Shaping a minibinder for a GFA family protein

The target is a GFA family protein from Alphaproteobacteria, or possibly one domain of it. Its binding site combines helices, strands and loops, and offers a mix of small polar residues, hydrophobic side chains and charged groups.

Target sequence: MSGTARGGGCLCGAVRYEISGEPRFSPLCHCRMCQRWTGSAMLATVAFDRDAVVFTQGEPRIYWSSAVSERGFCPDCGSSLFTRYASEGAFDGIIFIALGTLDDPESVRPDVHYGAEGELSWMRREDGLTRVHIDVDDPGQQNAHFERLIAASGAIHVEGGR

Starting minibinder, 81 residues long: GEEERLRAFREELERLEERGMRALRRLKAAGDPEGLRRAKERFLIALNNIQRRAVRELPDPSEINRRALAIARRATEIVRS

Here is the predicted structure of the unmutated complex.
């Protein structure tokens, strides 16, 4: 049972948040933007309803990383905290928390690979999860693209638990 | 090479900017707020797609990213005004 609030924050403690809802799904993102932004081989994320996440201490600084995406980070220590999208569609109202900033990162299990075209070969593991590529050639299909990601997330069983 | 790829991205971005901004100005002048909102969203998604390709294909995508973001700001300003 994981209906209790989750907490998290940056390395230095200047920015803290609490989450009152359950995860929607949890993608491992291998895209080149996530790799460059974090300096890591991939970014593990957890999707929540935006309204379920409240910043209780400090304020993240916003980096507008693309025409449709924003990335929140701690202005004091640089910790990557979240990504979110300004476009309407399947991800409207959703925030992707950087999984490693949760106080208990073991409380969430990733369930899909996203941006898999950027996956570094030496990182690849046979974990049984579906791999989804980002479709960058059809600007009119971003909503369908995000819906495909949600569907591929391994049948997230969000009823009563996750 | 790489200079030629960067030039191709610049040209693609310029063509997208021209078409997208023209469409927004036309819809704003026509008083079609729903059409304007939809056109802005499609334009921003197209800019994002160029940015994602540039980050993947160029060793230094920073010029393309900066220009795409500047265009996105101007597009948003047209819709707000």
């Amino acid at each position: 049972m994981s209906g209790t609030a989750r907490g998290g924050g940056c390395l230095c403690g200047a920015v803290r948040y609490e989450i009152s809802g359950e995860p929607r799904f949890s993608p491992l993102c291998h895209c080149r933007m996530c790799q460059r932004w974090t300096g890591s081989a991939m970014l593990a994320t957890v999707a929540f309803d935006r309204d379920a996440v409240v910043f209780t201490q400090g304020e993240p600084r916003i980096y507008w990383s693309s025409a449709v995406s924003e990335r929140g980070f701690c202005p004091d220590c640089g910790s990557s905290l979240f990504t979110r999208y300004a476009s309407e569609g399947a991800f409207d109202g959703i925030i992707f928390i950087a999984l490693g900033t949760l106080d208990d990162p073991e409380s969430v299990r990733p369930d899909v690979h996203y941006g898999a075209e950027g996956e570094l070969s030496w990182m690849r593991r046979e974990d049984g999860l579906t791999r989804v590529h980002i479709d960058v050639d059809d600007p009119g299909q971003q909503n369908a693209h995000f819906e495909r990601l949600i569907a591929a997330s391994g049948a997230i069983h969000v009823e009563g638990g996750r | 090479g790489e200079e030629e790829r960067l030039r191709a991205f610049r040209e693609e971005l310029e063509r997208l900017e021209e078409r997208g901004m023209r469409a927004l100005r036309r819809l704003k002048a026509a008083g079609d707020p729903e059409g304007l909102r939809r056109a802005k969203e499609r334009f921003l998604i197209a800019l994002n797609n160029i940015q994602r390709r540039a980050v993947r294909e160029l060793p230094d995508p920073s010029e393309i990213n900066r220009r795409a973001l500047a265009i996105a700001r101007r597009a948003t300003e047209i819709v707000r005004s």

All structures and outcomes described here are computed predictions that no experiment has tested.

The binder initially relies mostly on its second helix. At one end, its Arg37 and Glu41 meet target Glu88. In the middle, its Leu44, Leu47, Asn48 and Gln51 cover the target's Ser66, Ala67 and Val68. Farther along, its Arg52 lies against target Met33, Ile134 and Val136. The third helix adds support through Leu69 and Ala72.

Each candidate is made from the best design so far, called the baseline, and compared with it. Mutations carry forward only when the candidate comes out ahead.

Problem: What happens with p.Gln51Arg, in the binder's second helix?

Solution: The modelled interface deteriorates sharply. Gln51 rests against target Ser66 and hydrogen bonds to the backbone of target Ala67, whereas the arginine version cannot be placed on the target with confidence. A longer, charged side chain may fit poorly against this backbone, though there are no reliable new contacts to confirm it.

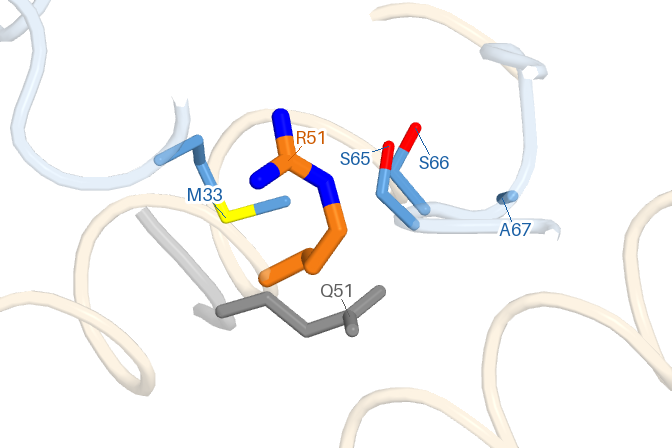
The p.Gln51Arg mutation, with the old side chain in gray, the new one in orange, and target Met33, Ser65, Ser66 and Ala67 in blue. In every panel, a dashed line is a polar contact in that particular model; the text follows the consensus of the predictions, so the two can differ.

Problem: How does the binder fare with p.Arg53Phe in the second helix and p.Leu58Val in the following loop?

Solution: The pair is predicted to be harmful. Arg53 leans on target Val136, but phenylalanine only grazes it, and the binder shifts position. Residue 58 stays at the fringe of target Arg36. An aromatic ring beside a hydrophobic residue evidently need not pack well, although either mutation could be responsible.

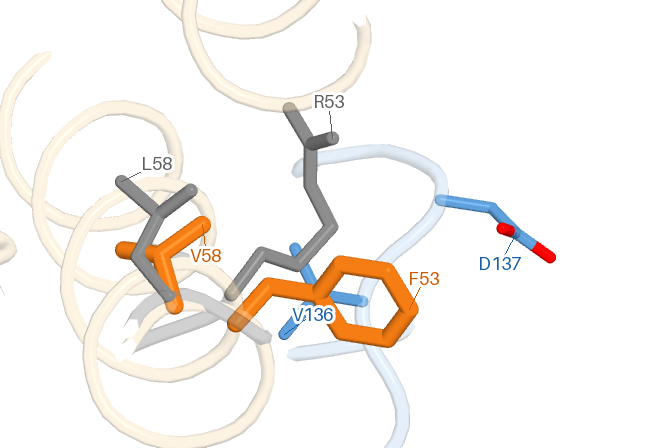
A close view of p.Arg53Phe and p.Leu58Val with target Val136 and Asp137.

Problem: What comes of changing two neighbors in the second helix, with p.Arg52Tyr and p.Arg53Lys?

Solution: Computed binding goes up, and this candidate becomes the baseline. Tyr52 keeps arginine's contacts with target Ile134 and Val136 and trades Met33 for Cys31. Lys53 stays against target Val136, while binder Leu69 loses touch with target Trp64. A tyrosine ring plausibly suits this largely hydrophobic patch better than a charged group, but its effect cannot be separated from the lysine's.

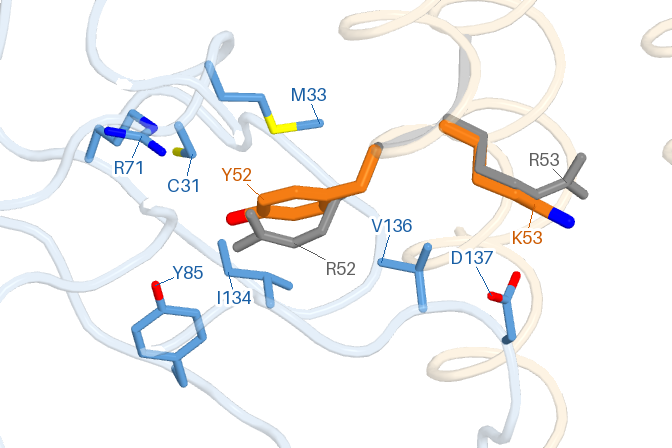
Mutations p.Arg52Tyr and p.Arg53Lys among target residues including Cys31, Met33, Ile134 and Val136.

Problem: Does p.Arg56Asn, late in the second helix, make a difference?

Solution: Predicted binding is essentially unchanged, so Arg56 stays. Arginine skims target Arg32, Glu117 and Val136, while asparagine settles against Arg32. Binder Tyr52 also reaches target Glu117, and binder Lys53 forms a salt bridge with target Asp137. These additions bring no clear net benefit.

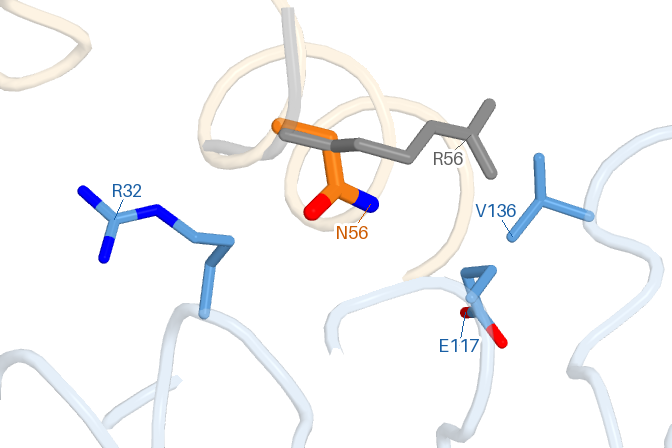
The site of p.Arg56Asn, with target Arg32, Glu117 and Val136.

Problem: What is the effect of p.Leu44Ile together with p.Arg56Met, both in the second helix?

Solution: The calculation disfavors this candidate. Leu44 covers target Ala67, whereas isoleucine meets Val68 instead. Met56 makes fuller contact with target Arg32 and Glu117 than arginine does. Isoleucine branches closer to the backbone and may be the poorer shape for covering that alanine, but neither mutation is tested alone.

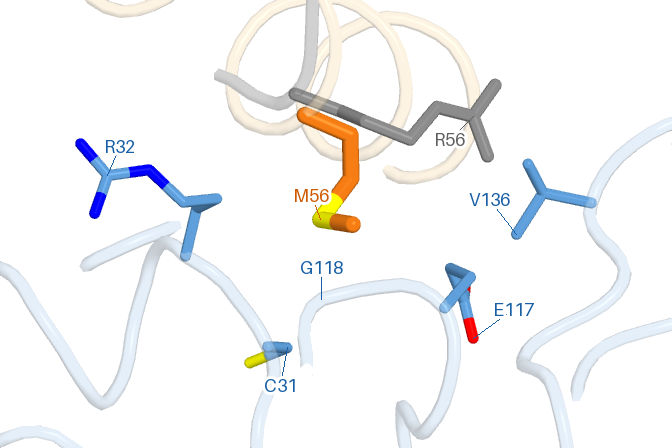
The p.Arg56Met mutation near target Cys31, Arg32, Glu117 and Val136.

Problem: How does the interface respond to p.Gln51Tyr in the second helix and p.Leu69Met in the third?

Solution: Computed binding goes down. Tyr51 touches target Met33 and Ser66 but gives up glutamine's hydrogen bond to the Ala67 backbone. Met69, like leucine, contacts target Ser66. Elsewhere, binder Asn49 and Asn65 gain hydrogen bonds to the target backbone at Val136 and Ser65, respectively, and binder Tyr52 meets target Glu117. The lost glutamine bond may matter more than these gains.

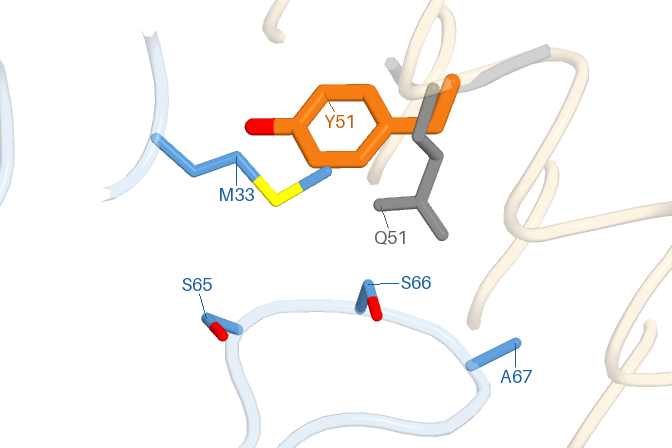
A view of p.Gln51Tyr with target Met33, Ser65, Ser66 and Ala67.

Problem: What follows from p.Glu41Lys in the second helix and p.Pro61Trp in the loop after it?

Solution: The pair is predicted to be harmless, but it offers no advantage and is dropped. Lys41 lies against target Glu88 as glutamate does, forming no salt bridge despite the reversed charge. Pro61 only brushes target Arg36, while tryptophan reaches Met33. Binder Arg56 also gains contact with target Glu117.

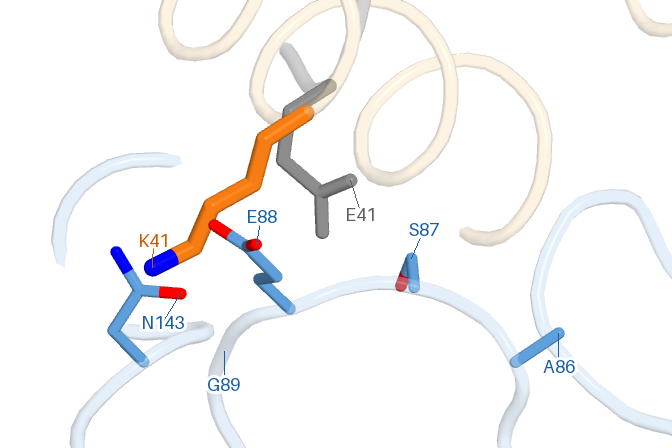
The p.Glu41Lys mutation beside target Ala86, Ser87, Glu88 and Gly89.

Problem: What does p.Glu41Asn do at that same helical position?

Solution: The modelled interface improves, and Asn41 joins the baseline. It keeps the contact with target Glu88 and hydrogen bonds to that residue's backbone, a bond Glu41 makes in the starting design but has since lost. Removing a negative charge near a glutamate may help, yet the lysine candidate does that too without a gain. The short amide's fit to the backbone is the likelier explanation.

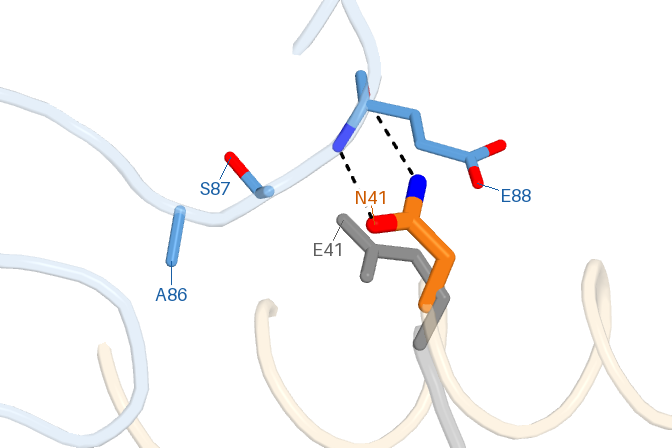
A close view of p.Glu41Asn with target Ala86, Ser87 and Glu88.

Problem: Where do p.Pro61Leu in the loop and p.Ala72Leu in the third helix take the design?

Solution: Together they lower computed binding. Leu61 sits more firmly against target Arg36 than proline does. However, Leu72 scarcely reaches target Ala67, which the original alanine contacts well, and binder Leu69 loses target Ser66. Extra bulk at position 72 may hold the third helix away, though losing the loop's rigid proline could also contribute.

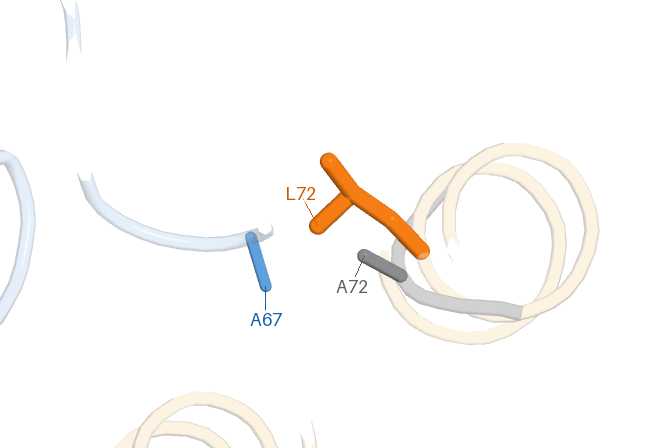
The p.Ala72Leu mutation and target Ala67.

Problem: How does p.Gln51Tyr perform alongside p.Arg56Gln, farther along the same helix?

Solution: This combination is disfavored by the calculation. Tyr51 contacts target Met33 but loses both Ser66 and the bond to the Ala67 backbone, while Gln56 rests on target Arg32. Binder Tyr52 takes over from Val55 against target Met33, and binder Asn65 bonds to the backbone of target Ser65. Both Tyr51 candidates lose the same hydrogen bond and fall behind, which points to a preference for glutamine.

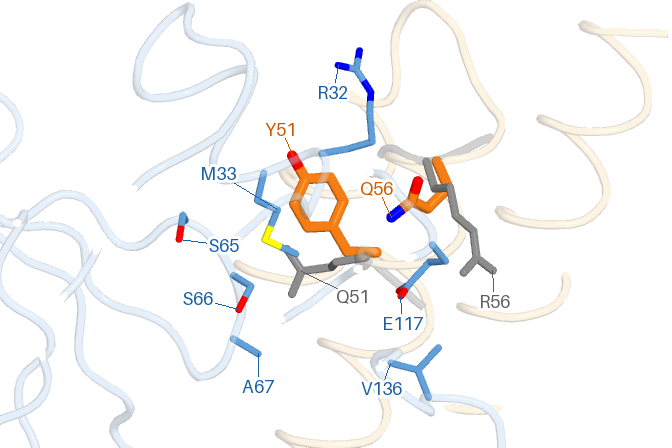
Mutations p.Gln51Tyr and p.Arg56Gln with target residues including Arg32, Met33, Ser66 and Ala67.

Problem: Does the third helix mutation p.Arg67Leu change the picture?

Solution: Computed binding holds about level, and the baseline stands. Neither arginine nor leucine makes lasting contact with the target here, which probably explains why swapping a charge for a hydrophobic group matters so little.

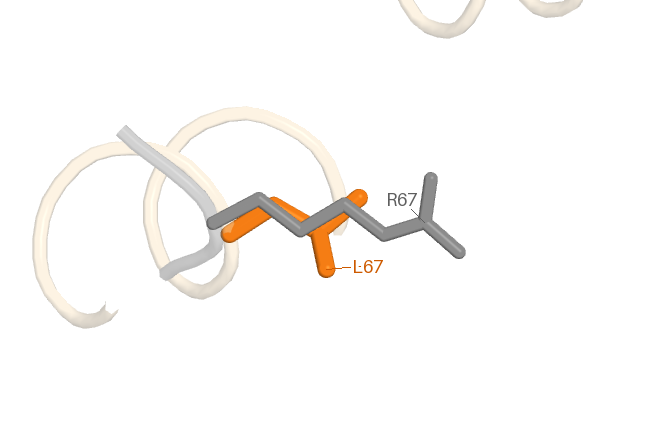
The p.Arg67Leu mutation, with no target residue near enough to draw.

Problem: What happens when p.Asn41His and p.Asn49Trp put rings on the second helix?

Solution: The modelled interface deteriorates. His41 preserves the contact and backbone bond with target Glu88 and adds Ser87. Trp49 keeps asparagine's contact with target Val136, extends to Ile134, Gln142 and His145, and hydrogen bonds to Gln142. The contacts do not explain the setback, but they show that touching more of the target is no guarantee of a better design.

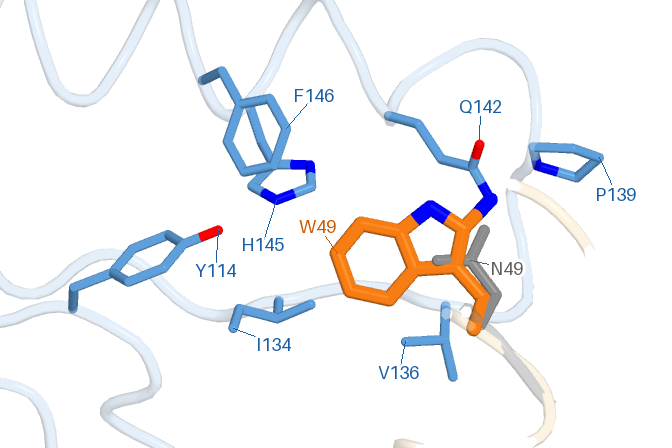
The p.Asn49Trp mutation among target residues including Ile134, Val136, Gln142 and His145.

Problem: What results from pairing p.Asn48His with p.Val55Asn, two turns apart on the second helix?

Solution: The pair is predicted to be helpful, and both mutations enter the baseline. His48 retains asparagine's hydrogen bond to target Ser66 and its contacts with Ser66 and Val68. Asn55 stays against target Met33 but lacks valine's contact with Arg32. The histidine ring may fill its space better while still hydrogen bonding, though the contacts reveal no clear cause and neither mutation can take sole credit.

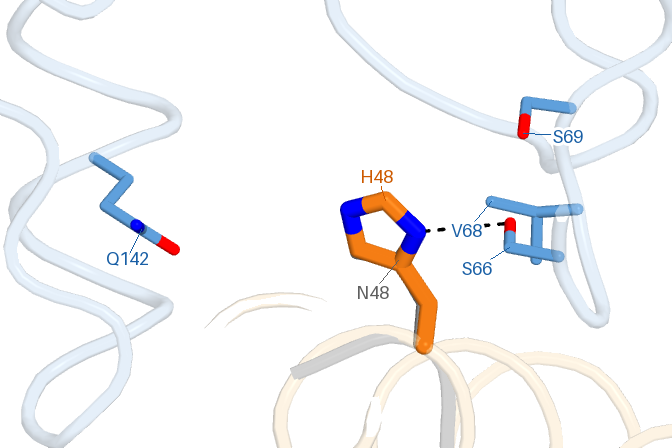
A view of p.Asn48His with target Ser66, Val68, Ser69 and Gln142.

Problem: How do p.Met21Phe in the first helix and p.Thr76His in the third affect the design?

Solution: The calculation is roughly indifferent to them, so neither is kept. Neither position engages the target consistently before or after mutation, so the new rings presumably have little to offer the interface.

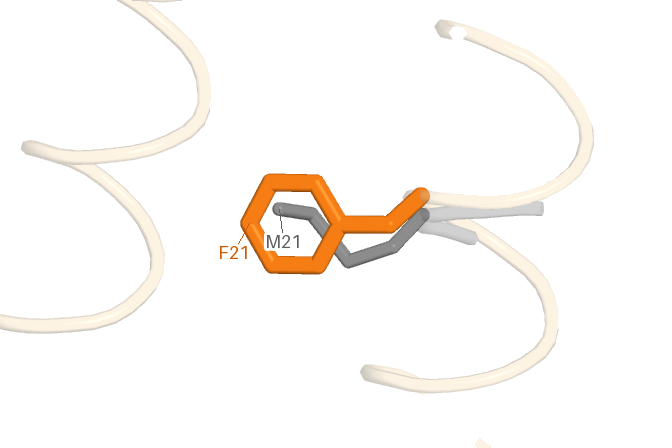
The p.Met21Phe mutation, with no target residue within drawing range.

Problem: What do p.Arg37Glu and p.Asn55Met do, toward opposite ends of the second helix?

Solution: Computed binding falls. Arg37 forms a salt bridge with target Glu88, whereas Glu37 has no lasting target contact, and binder Asn41 loses its backbone bond to Glu88 too. Met55 extends from target Met33 to Arg32 and Arg36, and binder His48 gains contact with Met33. Repulsion between the glutamates plausibly outweighs these additions, although the methionine's own effect is unknown.

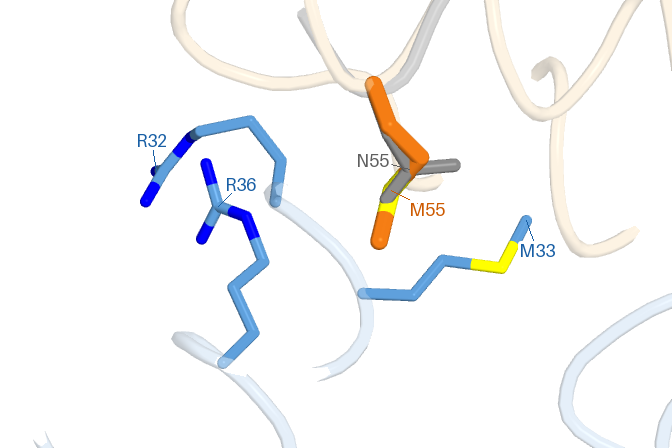
The p.Asn55Met mutation with target Arg32, Met33 and Arg36.

The best design overall carries p.Glu41Asn, p.Asn48His, p.Arg52Tyr, p.Arg53Lys and p.Val55Asn. The calculation favors it over the start by a large margin, and its interface is predicted with confidence.

Final sequence: GEEERLRAFREELERLEERGMRALRRLKAAGDPEGLRRAKNRFLIALHNIQYKANRELPDPSEINRRALAIARRATEIVRS

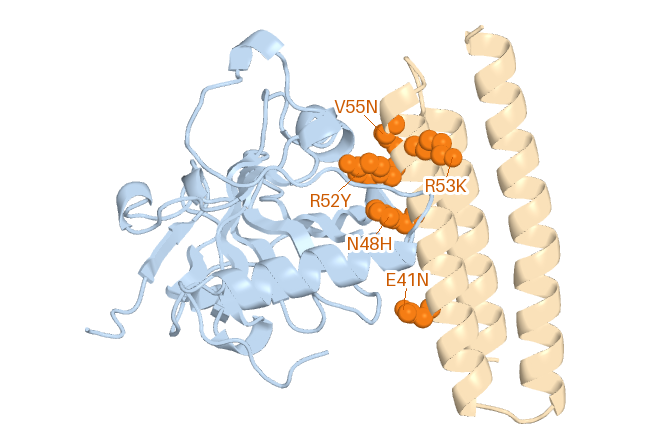
The whole final complex, with the target in pale blue, the binder in pale orange, and side chains that differ from the start as orange spheres.

For this target, the predictions favor a binder whose second helix combines hydrogen bonds to the target backbone with close packing. At target Glu88, they favor a positive Arg37 for the side chain and a short, neutral Asn41 for the backbone. In the center, they favor Gln51, whose amide bonds to the backbone of target Ser65 and Ala67 in the final model, and a hydrogen bonding residue such as His48 beside target Ser66. Binder Leu44, Leu47 and a small Ala72 give target Ala67 a hydrophobic surround.

Farther along, the favored design sets an aromatic Tyr52 against target Cys31, Ile134 and Val136, with a hydrogen bond to Glu117. Its Lys53 pairs with target Asp137, and its compact Asn55 meets target Met33, though these choices, like His48, are supported only as parts of paired mutations.

The predictions argue most strongly against arginine at binder position 51. With less certainty about the individual cause, they also disfavor tyrosine there, a negative charge at 37, isoleucine at 44, large rings at 49 or 53, and extra bulk at 72. Preserving well placed polar bonds appears more useful here than simply adding contacts.